# Fitting an antibody to a DUF7718 protein, two mutations at a time

The target was a DUF7718 domain-containing protein from Candidatus Hakubella thermalkaliphila, possibly just one domain of it: MPTQEKWTNRLTHQDRIEVRITKRGKEVLHFSVQYLAEMAGDWKPIMRYDTAHGGPHMDISRPDGTAERRWLKISDPGVALNYAISDIQERWESYRAEYERGRRLK

The starting binder was an antibody Fv: VH: EVQLQESGPGLAKPSQTLSLTCSVTGSSNFFDSWNWIRKFPGNKLEYMGYIRGKGYTYYNPSLKSQISITRDTSKNHYYLQLNSVTTEDTATYYCARANPAKPGLDVWGTGTTVTVSS VL: DIVLTQSPASLPVSLGQRATISCRASKSVEFYSTLYMHWYQQKPGQPPKPLIYLASKLQSGVPARFSGSGSGTDFTLNIHPVEEEDAATYYCQHSGSGPYTFGGGTKLEIK

The site centered on the target's helical stretch from Gly78 to Glu98, flanked by the Leu72–Asp76 loop and a strand patch around Ile21 and Val28. Antibody residues carry H: (heavy) or L: (light) and are numbered sequentially along each chain; unprefixed residues belong to the target. All structures were modeled, so every binding effect here is a prediction, not a measurement.

## 1. H:Tyr56Glu and L:Tyr32Glu

H:Tyr56 lay against Ser94 and Tyr95 and hydrogen-bonded to Glu98, while L:Tyr32 bonded to Glu5 and touched Ile21, Val28 and Leu81. Replacing both with glutamate was computed to be strongly unfavorable. No reliable pose emerged, plausibly because each swap removed a ring and set a negative charge near a target glutamate.

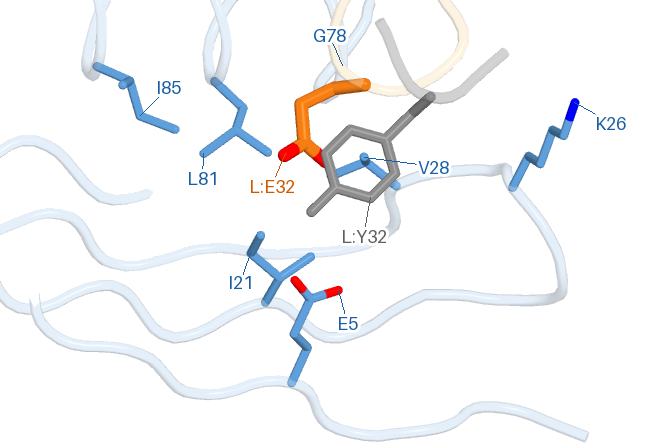
L:Tyr32Glu overlaid on the earlier pose near Glu5, Ile21, Val28 and Leu81, with the old side chain gray, the new one orange and target residues blue. These views use one predicted model apiece and draw its polar contacts as dashes; a bond that most other predictions lack is treated as absent in the text.

## 2. H:Asn29Leu and L:Leu54Val

H:Asn29 only grazed Lys73, and L:Leu54 only grazed Val79. The mutant was computed to be highly unfavorable, and its placement became uncertain. Such faint contacts do not explain the loss.

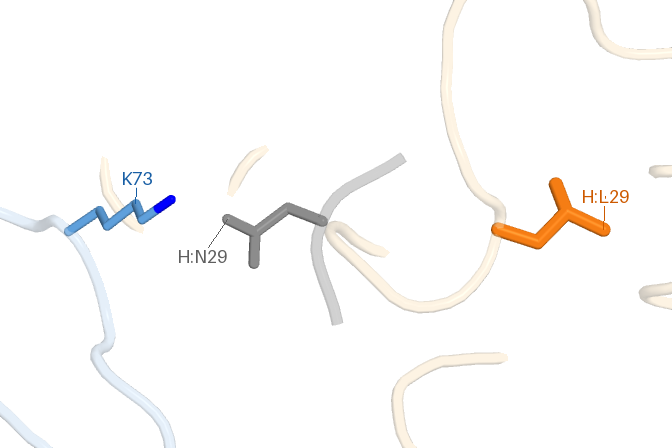
H:Asn29Leu overlaid on the earlier pose beside Lys73.

## 3. H:Phe31Val and L:Ser33Arg

H:Phe31 nestled among Met58, Arg70, Trp71, Leu72 and Tyr83, and L:Ser33 rested against Lys26. These mutations were computed to be very unfavorable. The valine reached only Leu72, probably leaving the pocket underfilled, while the arginine put a positive side chain against Lys26.

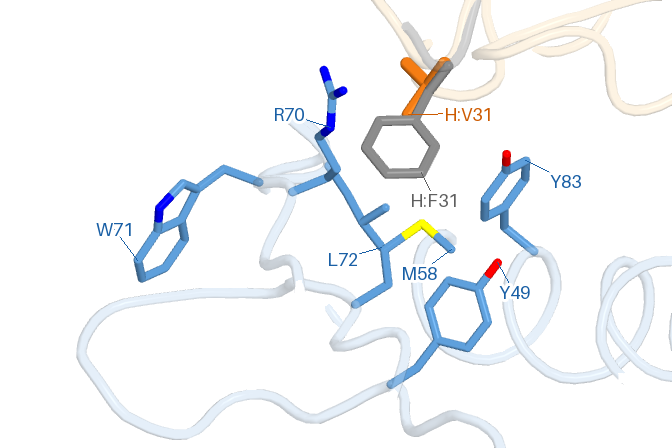
H:Phe31Val with Met58, Arg70, Trp71, Leu72 and Tyr83.

## 4. H:Pro100Arg and L:Phe31Leu

H:Pro100 touched Ile74 and Tyr83, and L:Phe31 covered Leu81 and Asn82. The pair was computed to be unfavorable. Arginine bonded to the Leu72 backbone but left Tyr83; leucine made a backbone hydrogen bond to Asn82 but left Leu81. The new bonds apparently did not repay the lost nonpolar contact.

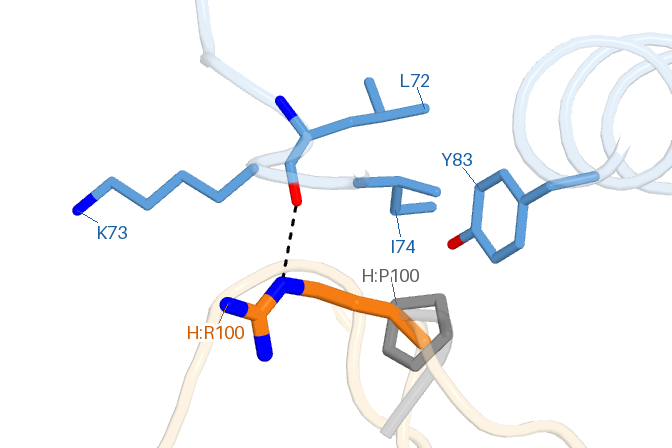
H:Pro100Arg with Leu72, Lys73, Ile74 and Tyr83.

## 5. H:Asn29Tyr and H:Arg52Met

H:Asn29 sat at the edge of Lys73. H:Arg52, though close to the like-charged Arg91, formed a salt bridge with Asp87 and a hydrogen bond to Tyr83. The computed effect was severely unfavorable, with no dependable pose. Methionine cannot replace those polar links, a likely cost, although the tyrosine may have contributed.

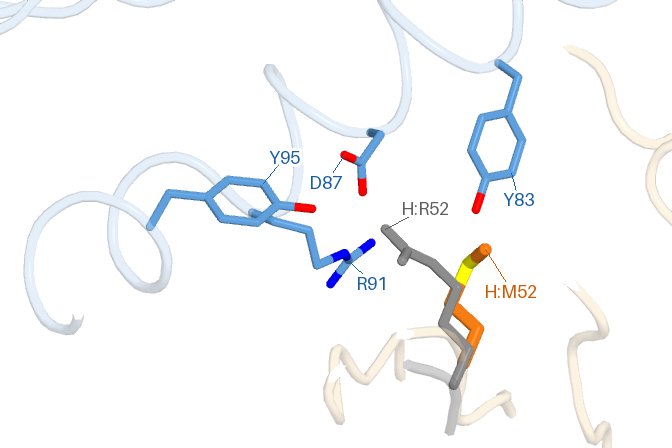
H:Arg52Met overlaid on the earlier pose near Tyr83, Asp87, Arg91 and Tyr95.

## 6. H:Phe30Leu and L:Ser33Thr

H:Phe30 leaned on Arg70, and L:Ser33 on Lys26. These modest swaps were computed to be strongly unfavorable, and the complex could not be modeled with confidence. An aromatic face suits arginine's flat charged group, so losing the ring may have mattered, as may threonine's extra branch.

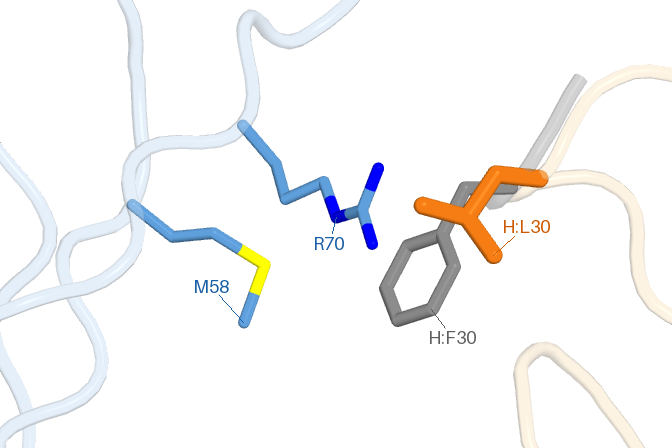
H:Phe30Leu with Met58 and Arg70.

## 7. H:Asn29Asp and H:Ala101Asp

H:Asn29 brushed Lys73, and H:Ala101 touched Ile74. The double aspartate was computed to be favorable and became the current lead. H:Asp29 formed a salt bridge with Lys73. H:Asp101 lay along Lys73 and Ile74 and hydrogen-bonded to both the side chain and backbone of Ser75. Short acids seemed to suit this loop's positive charge and available donors, though the credit could not be divided.

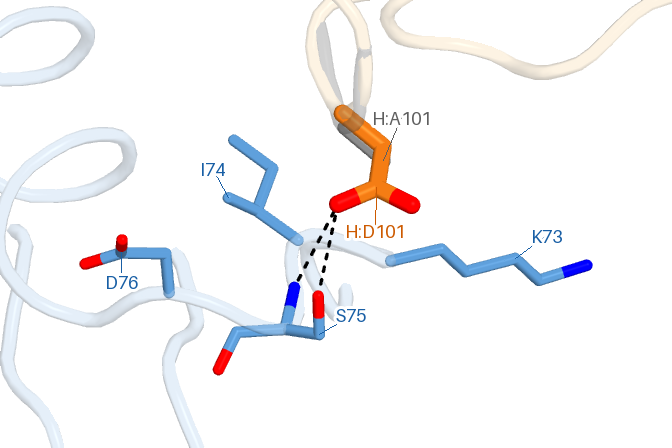
H:Ala101Asp beside Lys73, Ile74, Ser75 and Asp76.

## 8. H:Phe30Trp and L:Glu30Tyr

In the current lead, H:Phe30 contacted Met58 and Arg70, and L:Glu30 formed a salt bridge with Lys26. This mutant was computed to be unfavorable. Tryptophan reached no new partners, tyrosine merely skimmed Lys26, and L:Tyr32 lost its bond to Glu5. Giving up the salt bridge may have loosened the light-chain loop.

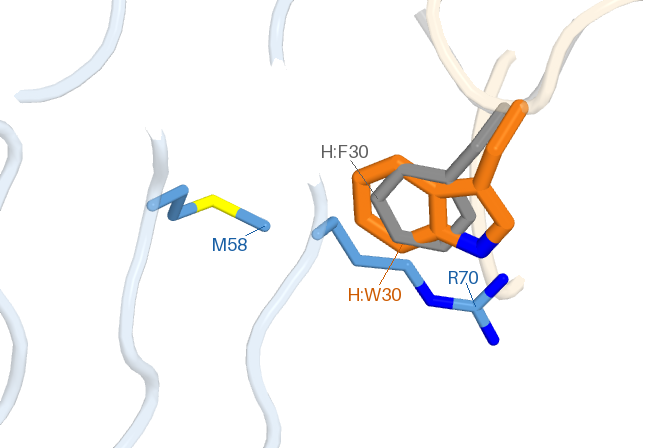
H:Phe30Trp with Met58 and Arg70.

## 9. H:Tyr56Lys and L:Ser33His

H:Tyr56 lay against Arg91 and Tyr95 and bonded to Glu98; L:Ser33 still touched Lys26. The change was computed to be heavily unfavorable. Lysine kept only Tyr95, with no salt bridge to Glu98. Histidine stayed on Lys26, but nearby L:Phe31 lost its packing against Leu81 and Asn82. Both charges had now fared badly at H:56, suggesting that the ring mattered, though neither was tested alone.

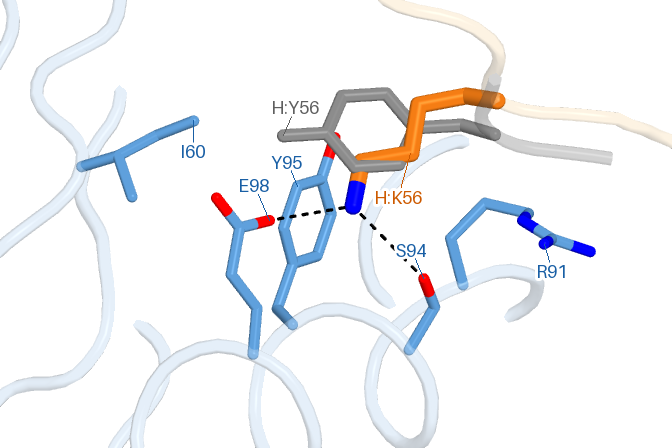
H:Tyr56Lys with Arg91, Ser94, Tyr95 and Glu98.

## 10. H:Thr57Pro and L:Tyr36Gln

H:Thr57 now made only glancing contact with Arg91, and L:Tyr36 rested on Asn82. Together the mutations were computed to be strongly favorable, and the mutant became the current lead. Glutamine hydrogen-bonded to Asn82, a natural pairing of amides. Proline stayed peripheral but may have stiffened its loop, where H:Arg52 settled against Tyr83 and Arg91. The gain came even though the H:Asp29 salt bridge disappeared.

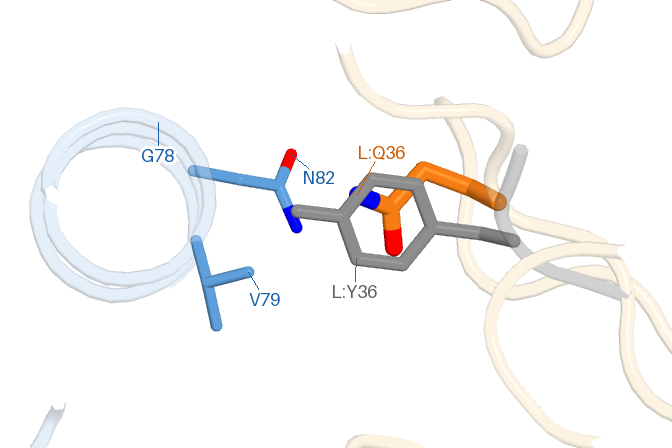
L:Tyr36Gln with Gly78, Val79 and Asn82.

## 11. H:Pro100Ile and L:Ser33Asp

H:Pro100 touched Ile74 and Tyr83, while L:Ser33 lay against Lys26, sharing a backbone-to-backbone hydrogen bond with it. The result was computed to be about neutral, so the current lead stayed. Isoleucine kept both partners and added Leu72. Aspartate kept the Lys26 bond and added one to the Val28 backbone, but approached the negative Asp76. Gains and costs may have canceled.

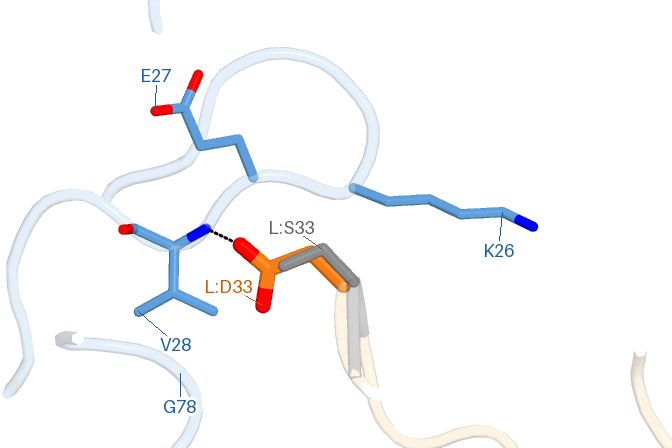
L:Ser33Asp with Lys26, Glu27, Val28 and Gly78.

## 12. H:Phe31Tyr and L:Phe31Tyr

H:Phe31 sat among Met58, Arg70, Leu72 and Tyr83, and L:Phe31 spanned Leu81, Asn82 and Ile85. Adding a hydroxyl to each was computed to be very unfavorable. H:Tyr31 shifted to Leu72 and Lys73, bonding to the latter's backbone, and L:Tyr31 retained only Asn82. These largely nonpolar surfaces probably had little room for a polar tip.

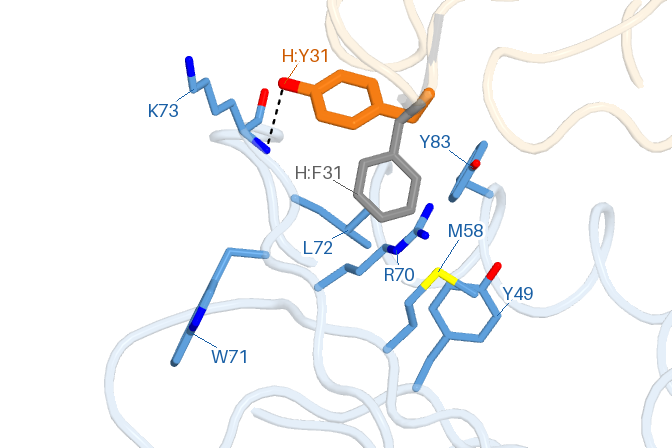
H:Phe31Tyr with Met58, Arg70, Leu72, Lys73 and Tyr83.

## 13. H:Phe30Tyr and L:Ser33Tyr

H:Phe30 contacted Met58 and Arg70, and L:Ser33 held Lys26. The two tyrosines were computed to be unfavorable. H:Tyr30 kept the same partners, but L:Tyr33 left Lys26 to bond with Glu5 and touch Ile21, Lys23, Val28 and Leu81. L:Glu30 lost its salt bridge, and L:Phe31 lost Leu81 and Ile85. The bulky newcomer seemed to gain contacts at its neighbors' expense.

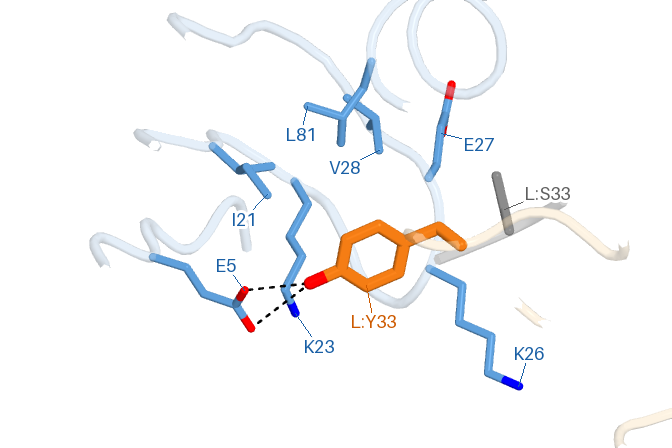
L:Ser33Tyr with Glu5, Ile21, Lys23, Lys26, Val28 and Leu81.

## 14. H:Tyr58Arg and L:Gln36Leu

H:Tyr58 lay against Glu90, and L:Gln36 hydrogen-bonded to Asn82. This combination was computed to be unfavorable. Arginine bonded to the Glu90 backbone without forming a salt bridge. Leucine, like the original tyrosine, touched Asn82 without bonding to it, which fit the idea that a polar partner helped there.

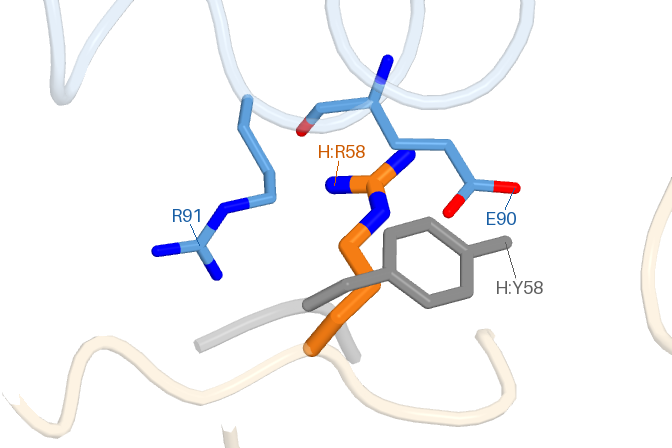
H:Tyr58Arg with Glu90 and Arg91.

## 15. H:Lys54Gln and L:Gly96Leu

H:Lys54 touched Ile60 and formed salt bridges with Glu68 and Glu98, whereas L:Gly96 had no stable target contact. The mutant was computed to be favorable and became the current lead. Glutamine traded the salt bridges for hydrogen bonds to Arg91 and Tyr95. Leucine only brushed Asn82 and Ser86, but nearby L:Tyr100 and the L:Gly98 backbone gained bonds to Glu90. A reshaped light-chain loop may therefore have helped as much as the glutamine.

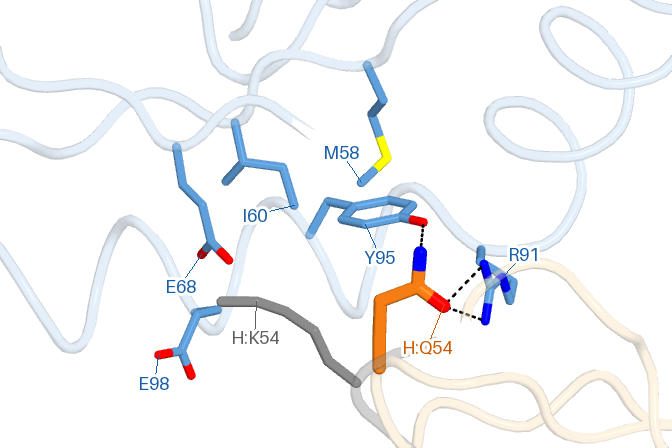
H:Lys54Gln with Ile60, Glu68, Arg91, Tyr95 and Glu98.

## What this target wants

The best design carried H:Asn29Asp, H:Lys54Gln, H:Thr57Pro, H:Ala101Asp, L:Tyr36Gln and L:Gly96Leu. It was computed to be far more favorable than the start, with a confidently modeled interface.

Final sequence: VH: EVQLQESGPGLAKPSQTLSLTCSVTGSSDFFDSWNWIRKFPGNKLEYMGYIRGQGYPYYNPSLKSQISITRDTSKNHYYLQLNSVTTEDTATYYCARANPDKPGLDVWGTGTTVTVSS VL: DIVLTQSPASLPVSLGQRATISCRASKSVEFYSTLQMHWYQQKPGQPPKPLIYLASKLQSGVPARFSGSGSGTDFTLNIHPVEEEDAATYYCQHSLSGPYTFGGGTKLEIK

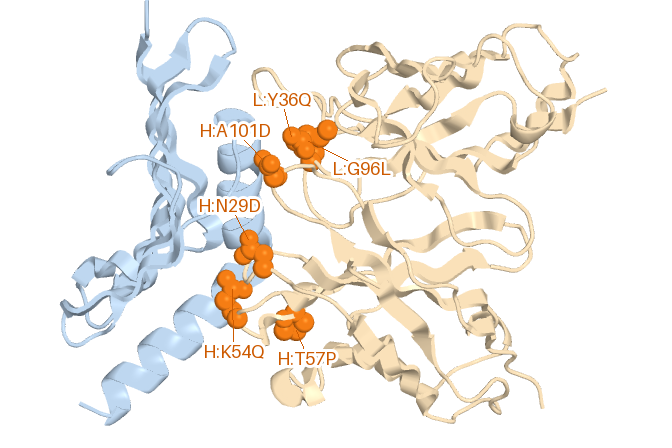
The final complex, with the target pale blue, the binder pale orange and side chains that differ from the start as orange spheres.

Mutations always came in pairs, so single-position preferences remain inferences. The predictions favored keeping the aromatic core: phenylalanine at H:30 against Arg70, at H:31 between Met58, Leu72 and Tyr83, and at L:31 over Leu81 and Ile85. Tyrosines suited L:32 on the Ile21–Val28 patch, and H:56 and H:58 along the helix. H:100 appeared to need a nonpolar side chain.

Around that core, the predictions favored well-placed polar groups: H:Arg52 at Asp87, L:Glu30 at Lys26, H:Asp101 at Ser75, L:Gln36 at Asn82 and H:Gln54 at Arg91 and Tyr95. H:Asp29, H:Pro57 and L:Leu96 arrived in favorable pairs but ended with little direct contact. L:33 did best with serine or aspartate, which held the Lys26 backbone.

The predictions argued against shrinking the core rings, replacing them with charges, adding hydroxyls to the Phe31 pair or putting bulk at L:33. New contacts tended not to pay when they displaced the existing nonpolar packing.